Client: The target is the PAZ domain of rice argonaute PNH1: PVIEFVAQILGKDVISRPLSDANRIKIKKALRGVKVEVTHRGNVRRKYRISGLTTQPTHELIFPIDDQMNMKSVVEYFKEMYGFTIQHPHLPCLQVGNQKKANYLPMEACKIVE

The starting antibody Fv, numbered sequentially along each chain, is: VH: QVQLVQSGAEVKKPGSSVKVSCKASGGSISDYEFSWVRQAPGQGLEWMGWIDPYDDDTNYAQKFQGRVIITADESSNTAYMELNSLKSEDTAVYYCAKVKEDEKRKVAFDYQRVLDIWGQGTMVTVSS VL: DIVLTQTPLSLPVSLGDQASISCRSSQSVLKILNYDSLHWYLQKPGQSPKLLIYKGSKRFSGVPDRFSGSGSGTDFTLKISRVEAEDLGVYFCSQGDQGERVTFGAGTKLELK

Modelled complex:
């Protein structure tokens, strides 16, 4: 699990609070290029390659949901769409995909694979 | 504009394998997801699986699991579909198709799997 | 898997007619960001399928406004307000269940009387 990997590097106390810029950069470097699979969709285990971390914590991430610029947060989307309550909204999201198909994934929704 | 050009028609014997190529131009295959769809003579469309070359990830329809292998080669900008243990029922036109990108999505991992660009199709005939 | 049932399977028309094609799913199609995961393709004779309508009702680039898609949940309709000769062919509805697997309806052949 990505959360456990991060806790192993930074300490469990550190991940219960917002990350400093130094710690965010440390984790970004450790996770870049790592392959993960999503766990929030039951038997559907789509794989992604990590390209970075967001500078914002998960609870501050919003995105447009239609052409009218109506917005929804990552926290709201995961609750409404998957019934998944984000337990660490203070932590950044993983960035996955390349420039043309970049996406955010909460760390707690991901497991590291080979 | 992305364009998809597929390899030519093939005639195969039962029990053999076929590998159909799908060469992209006008864009890199690493930027997109691709599906393979087949159509038996006089029949409808049947989805076989998808590939995301950037993430090196695939998903196959249950019917083809264990017989189909979908791959991509970034250096040649070409996707491939290999179907093994061919039967006469596998006689069909095989299409590759690109999934339409969603420019405004930043977080959703569910997206509409809409096939906006299709290759011209490859006829594969399996007969004894 | 979600089964898509198209009716009718054959739709004879005269040019200028209004045409209506139904697609019913065995369970509600996935709704992603307020859009239904139900799409329509047209396959003209001897050609590859081409995208026509996506996300329930959005027209793909270059598709004339005489084509419209509507519906929700399990019931979807494609309408052509005035059939032209270039509209003849087989129409397929399609969905991506759970965001991963694609299925198609059996097709509706739009043909001249």
């Amino acid at each position: 699990p990505v959360i456990e990997f991060v806790a192993q590097i930074l300490g469990k106390d550190v991940i219960s609070r917002p990350l400093s810029d130094a710690n965010r950069i440390k984790i970004k470097k450790a996770l870049r290029g790592v392959k993960v699979e999503v766990t929030h969709r039951g038997n559907v285990r789509r794989k992604y390659r990590i390209s970075g971390l967001t500078t914002q914590p998960t609870h501050e991430l919003i995105f447009p949901i239609d052409d009218q610029m109506n917005m929804k947060s990552v926290v709201e989307y995961f609750k409404e769409m998957y019934g998944f309550t984000i337990q660490h909204p203070h932590l950044p999201c993983l960035q996955v995909g390349n420039q043309k198909k970049a996406n955010y994934l909460p760390m707690e929704a991901c497991k590291i694979v080979e | 504009q992305v364009q998809l050009v597929q390899s030519g028609a093939e005639v195969k014997k039962p029990g053999s394998s076929v590998k159909v190529s799908c060469k992209a131009s006008g864009g890199s295959i690493s930027d997109y997801e691709f599906s393979w769809v087949r159509q038996a003579p006089g029949q409808g469309l049947e989805w076989m699986g998808w590939i995301d070359p950037y993430d090196d990830d695939t998903n196959y329809a249950q019917k083809f699991q264990g017989r189909v292998i979908i791959t991509a080669d970034e250096s040649s900008n070409t996707a491939y579909m290999e179907l093994n243990s061919l039967k006469s029922e596998d006689t069909a036109v095989y299409y590759c198709a690109k999934v339409k990108e969603d420019e405004k999505r930043k977080v959703a991992f569910d997206y509409q799997r809409v096939l906006d660009i299709w290759g011209q199709g490859t006829m594969v005939t399996v007969s004894s | 898997d979600i089964v898509l049932t198209q009716t009718p399977l054959s739709l004879p028309v005269s040019l200028g007619d209004q045409a209506s094609i139904s697609c019913r799913s065995s369970q509600s199609v996935l709704k992603i960001l307020n859009y239904d995961s139900l799409h329509w393709y047209l396959q003209k004779p001897g050609q590859s399928p081409k995208l026509l309508i996506y996300k329930g009702s959005k027209r793909f680039s270059g598709v004339p406004d005489r084509f419209s898609g509507s519906g929700s949940g399990t019931d979807f309709t494609l309408k052509i307000s005035r059939v032209e000769a270039e509209d003849l062919g087989v129409y397929f509805c399609s969905q991506g269940d759970q965001g991963e697997r694609v299925t198609f309806g059996a097709g509706t052949k739009l043909e001249l009387k």

Consultant: Every structure and verdict on binding here comes from computation, not experiment.

Client: Round 1 tries H:D55H/H:F109D, in heavy-chain loops CDR-H2 and CDR-H3. What happens?

Consultant: The modelled interface improves, making this the parent for further mutations. H:F109 packed against target residues H40, F78 and L105 (target residues carry no chain prefix). The aspartate instead forms a salt bridge with R41 and hydrogen bonds with H40 and Y48, suggesting this spot rewards a polar partner. H:H55 keeps the Y48 contact and trades a bond to R49's backbone for packing on that residue. Neither mutation can be credited alone.

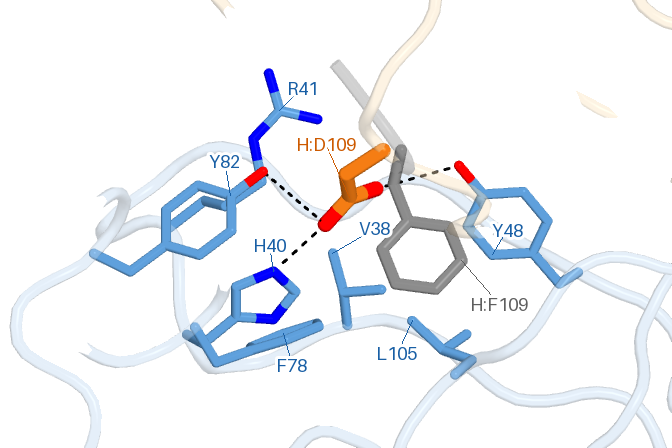
H:F109D, old side chain gray and new orange, with target residues including H40, R41 and Y48 in blue. The close-ups each come from a single predicted structure, whose polar contacts are dashed; only those that persist from model to model count as bonds in the text.

Client: What about H:D56F/H:R113P in round 2?

Consultant: The calculation disfavors it. Phenylalanine gives up the K35 salt bridge to lean on R49. Proline removes a positive charge close to R46, which sounds helpful, but H:D57 loses its bridge to that arginine, and proline may also constrain CDR-H3.

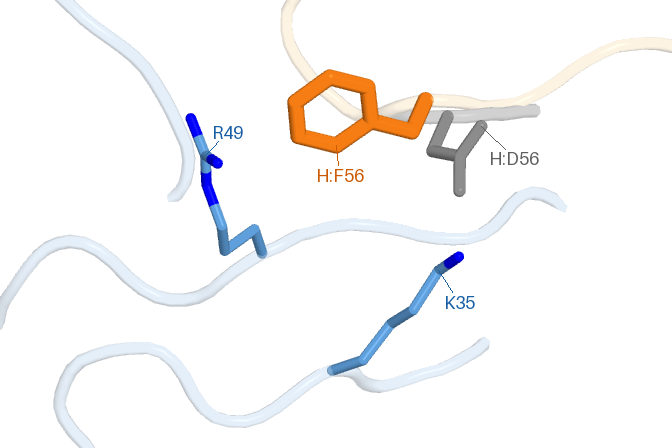
H:D56F beside target K35 and R49.

Client: Round 3 combines H:D31E/H:K106R/H:Y111I.

Consultant: The modelled interface is about unchanged, so the parent stays. H:R106 keeps the backbone bond with Y104, which needs no particular side chain, but loses lysine's packing on F63 and Y104. Hydrogen bonds from H:D31 in CDR-H1 to N98 and from H:Y111 to R46 also go, apparently at little net cost.

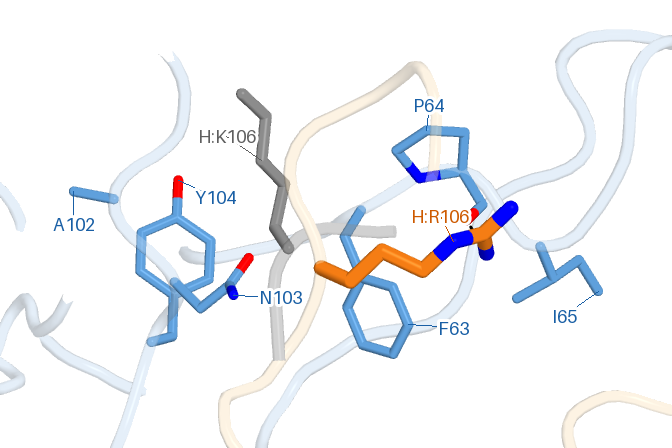
H:K106R near target F63, N103 and Y104.

Client: And round 4, H:D31E/H:V107D?

Consultant: The modelled interface deteriorates sharply. H:V107 rested against F63, Y77 and F78, whereas aspartate only grazes the target. Putting a charge against this aromatic patch is the likely problem, and a new salt bridge from H:E31 to K100 does not rescue the design.

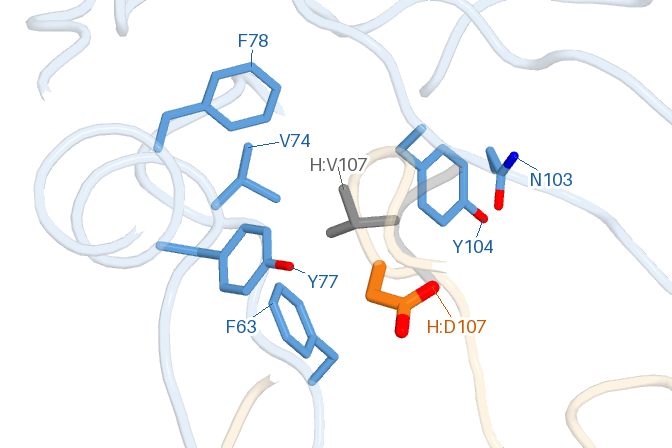
H:V107D among target F63, V74, Y77 and F78.

Client: How does H:D56Y/H:Y111V fare in round 5?

Consultant: The calculation finds it roughly level with the parent, which is retained. Tyrosine replaces the K35 salt bridge with a hydrogen bond from its own backbone, and both packs and bonds with R49. H:D57 gains a bridge to K47. These contacts may offset the losses, which include H:Y111's bond to R46.

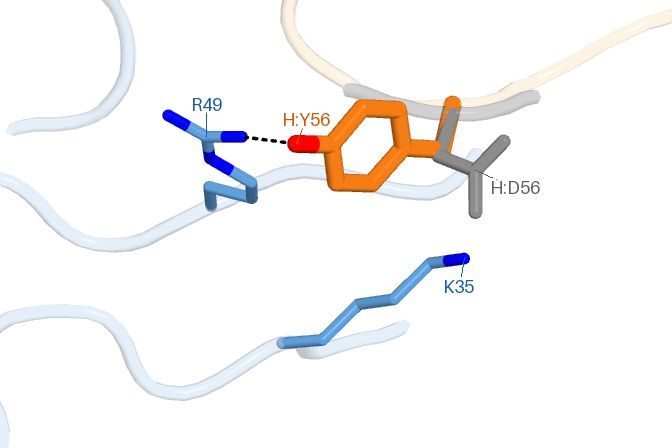
H:D56Y with target K35 and R49.

Client: Round 6 brings in the light chain with H:K104I/H:V107I/L:G99N.

Consultant: This is favored by the calculation and becomes the parent. H:I107 keeps valine's aromatic neighbors and also reaches V74, so its extra carbon plausibly fills the patch better. H:I104 exchanges a salt bridge with D67 for packing on D66, while L:N99 in CDR-L3, like glycine, only brushes V44. Their contributions cannot be separated.

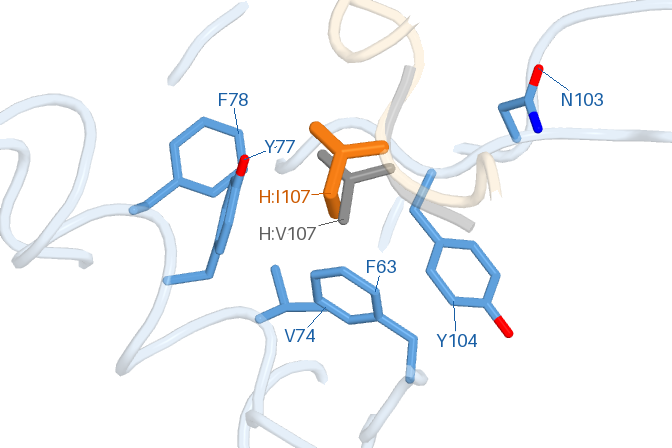
H:V107I among target F63, V74, Y77 and F78.

Client: What comes of H:D110N/L:E100D in round 7?

Consultant: The modelled interface improves, and both mutations carry forward. H:N110 relinquishes the hydrogen bonds to Y77 and Y82, and H:D109 takes them over, leaving H40 but still bridging to R41. Removing one of two adjacent acids may let the other settle there. The shorter L:D100 keeps its R41 salt bridge but drops the one to R46.

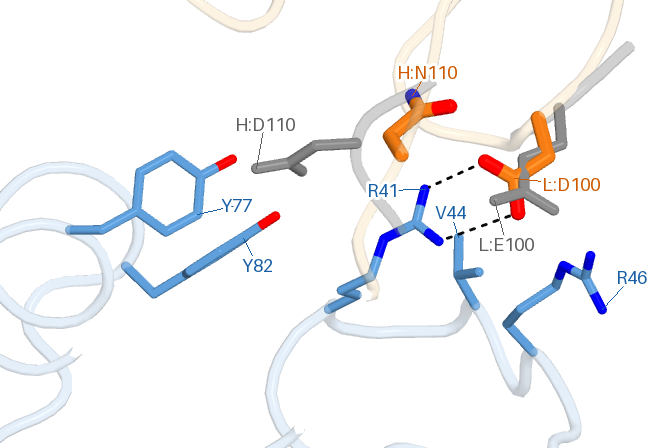
L:E100D and H:D110N with target R41, R46, Y77 and Y82.

Client: Round 8 is H:I107T/H:D109Y/L:L33P.

Consultant: It is disfavored by the calculation. Threonine gains hydrogen bonds to N103 and Y104 but no longer packs against V74, Y77 or F78. H:Y109 lies against F63 and Y77, without aspartate's R41 bridge or bonds to the two tyrosines. Either loss could matter. In CDR-L1, L:P33 preserves leucine's contacts with I65 and Y77.

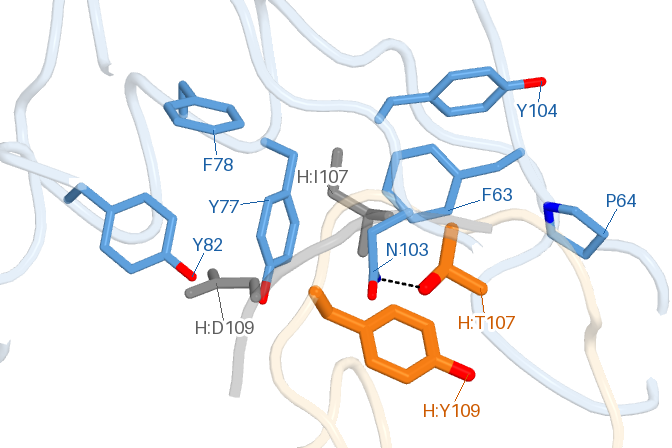
H:I107T and H:D109Y near target F63, Y77, Y82 and N103.

Client: And H:D109N/L:N99V in round 9?

Consultant: The calculation strongly disfavors the pair. Asparagine is nearly aspartate's size but neutral, and it keeps only the Y82 hydrogen bond, losing R41 and Y77. L:V99 touches V44 as the parent's asparagine does, so the missing charge on H:N109 is the likelier cause.

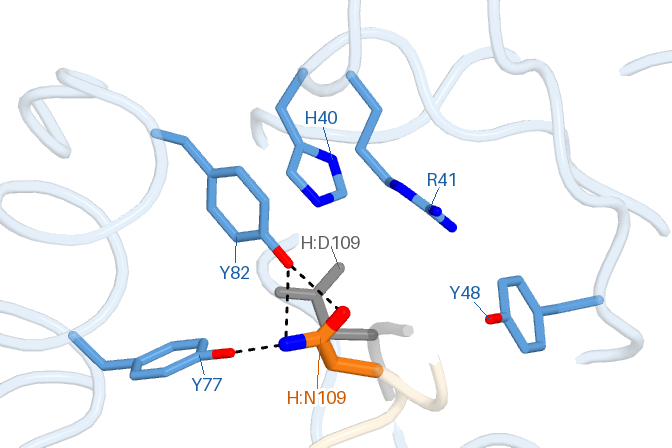
H:D109N with target R41, Y77 and Y82.

Client: Where does round 10, H:D52G/L:L33P, land?

Consultant: The modelled interface deteriorates greatly. H:D52 in CDR-H2 packed against R46 and paired with its charge, which glycine cannot do. Nearby H:Y54 and H:H55 also shed contacts, perhaps because the loop loosens. L:P33 holds I65 but this time loses Y77.

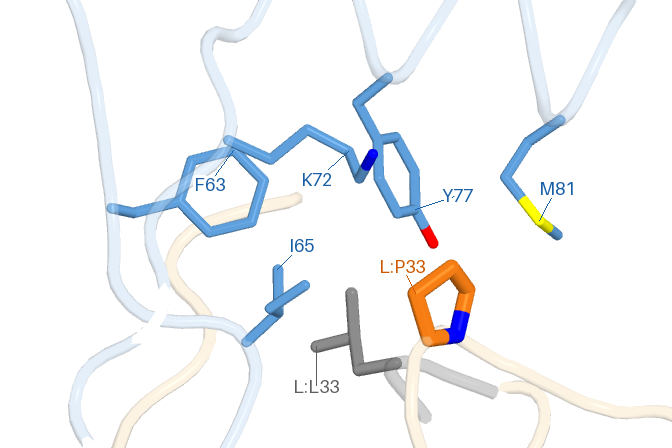
L:L33P near target I65, Y77 and M81.

Client: Round 11 pairs H:D52Q/H:H55L.

Consultant: That is heavily disfavored by the calculation. Glutamine loses R46 and finds no stable partner, and H:W50 comes away from R46 too. Leucine packs along K35, K47, Y48 and R49, though without histidine's bond to the R49 backbone. That packing seems a poor substitute for holding R46 with an acid.

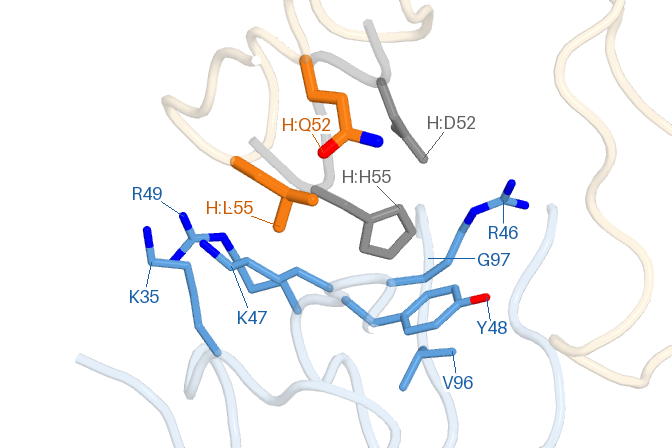
H:H55L and H:D52Q with target K35, R46, Y48 and R49.

Client: What does H:K106L/H:R113Q/L:Y35T do in round 12?

Consultant: The modelled interface deteriorates. Leucine reproduces lysine's contacts with F63 and Y104, and glutamine removes the like charge beside R46. However, L:T35 loses tyrosine's hold on D66 and the D67 backbone, and H:D52 loses its R46 bridge. Those losses probably outweigh any relief.

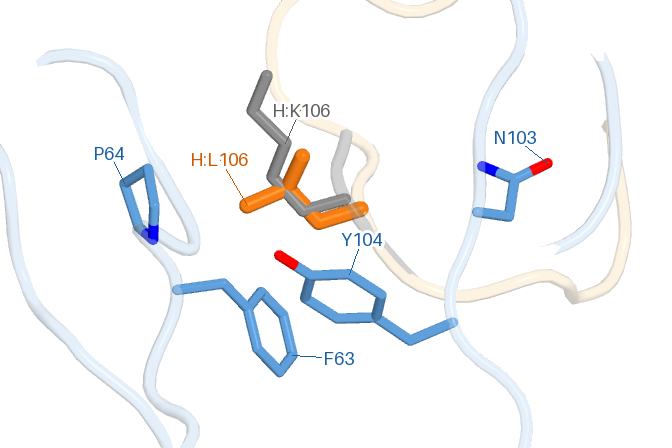
H:K106L beside target F63 and Y104.

Client: Round 13 tries H:D57E/H:A108G.

Consultant: The calculation disfavors this one. Glutamate keeps the charge and still touches K47, but loses the R46 bridge and the bond to K47's backbone, suggesting that length matters. Glycine retains backbone pairing with Y104 but lacks the methyl group with which alanine packed against Y48 and L105.

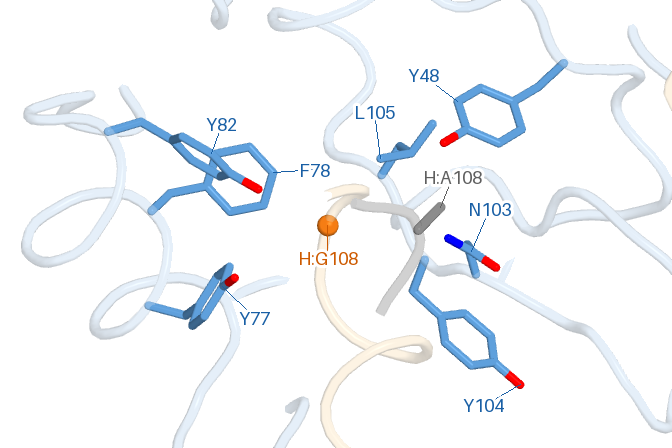
H:A108G near target Y48, Y104 and L105.

Client: How about H:I104V/L:Y35R in round 14?

Consultant: Here the modelled interface deteriorates. Valine shifts from D66 to P64 and I65. Arginine might seem suited to acidic D66 and D67, yet it hardly reaches D66 and forfeits tyrosine's packing and hydrogen bond. H:D109 also loses its R41 bridge.

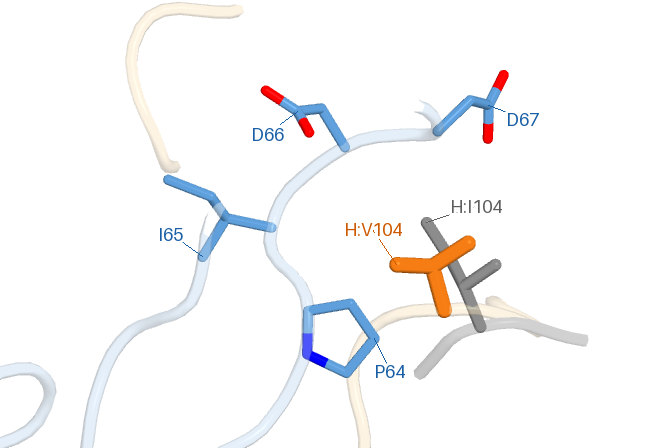
H:I104V alongside target P64, I65, D66 and D67.

Client: And round 15, H:D52S/H:R105P?

Consultant: The pair is disfavored by the calculation. Serine makes only glancing contact with R46, and although L:D100 picks up a bridge there, H:D109 loses its bonds to R41 and Y77. H:R105 and its proline replacement both scarcely meet the target, so any proline effect is probably indirect.

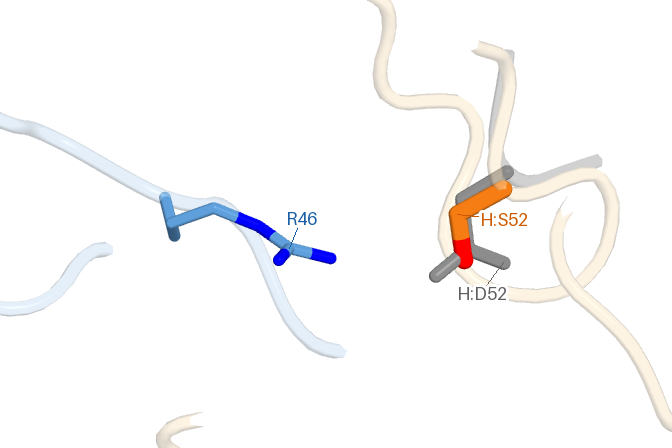
H:D52S beside target R46.

Client: Round 16 is H:D56N/H:I104R.

Consultant: Relative to the parent, the modelled interface deteriorates. Arginine swaps packing on D66 for a bond to its backbone and a salt bridge with D67. Meanwhile H:N56 loses K35, H:D109 loses its R41 bridge and L:Y35 loses its D67 bond, which together may cost more than arginine gains.

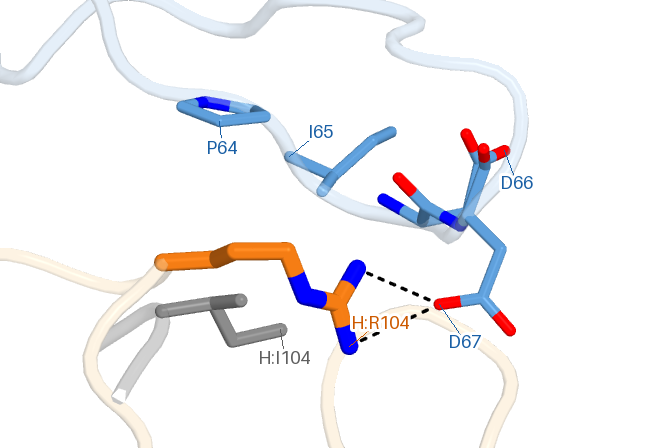
H:I104R alongside target P64, I65, D66 and D67.

Client: Which design is best overall, and what does this target want?

Consultant: The round 7 design, carrying H:D55H/H:K104I/H:V107I/H:F109D/H:D110N/L:G99N/L:E100D, is strongly favored over the start, and its interface is confidently predicted.

Its sequence is: VH: QVQLVQSGAEVKKPGSSVKVSCKASGGSISDYEFSWVRQAPGQGLEWMGWIDPYHDDTNYAQKFQGRVIITADESSNTAYMELNSLKSEDTAVYYCAKVKEDEIRKIADNYQRVLDIWGQGTMVTVSS VL: DIVLTQTPLSLPVSLGDQASISCRSSQSVLKILNYDSLHWYLQKPGQSPKLLIYKGSKRFSGVPDRFSGSGSGTDFTLKISRVEAEDLGVYFCSQGDQNDRVTFGAGTKLELK

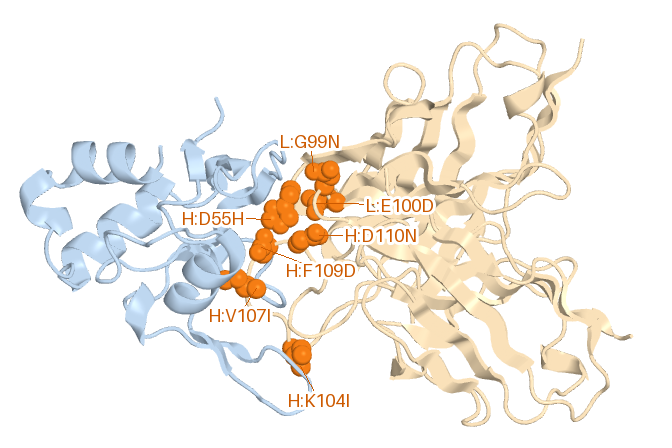
The final complex, target pale blue and binder pale orange, with side chains that differ from the start as orange spheres.

Consultant: Because mutations always come in groups, preferences at single positions are inferences. The predictions favor short acids facing the target's arginines: H:D52 and H:D57 at R46, supported by H:E33 and H:W50, and H:D109 and L:D100 at R41, with H:D109 also bonding to Y77 and Y82 beside a neutral H:N110.

They also favor nonpolar packing from CDR-H3, with H:I107 against F63, V74, Y77 and F78, and H:A108 against Y48 and L105. Backbone bonds tie that loop to Y104, while the ring of L:Y35 lies against D66. H:D31 and H:Y111 appear more tolerant.

The disfavored designs suggest what to avoid: neutralizing H:D52 or H:D109, making H:I107 polar or charged, replacing L:Y35, or gaining a peripheral salt bridge while the contacts around R41 and R46 come apart.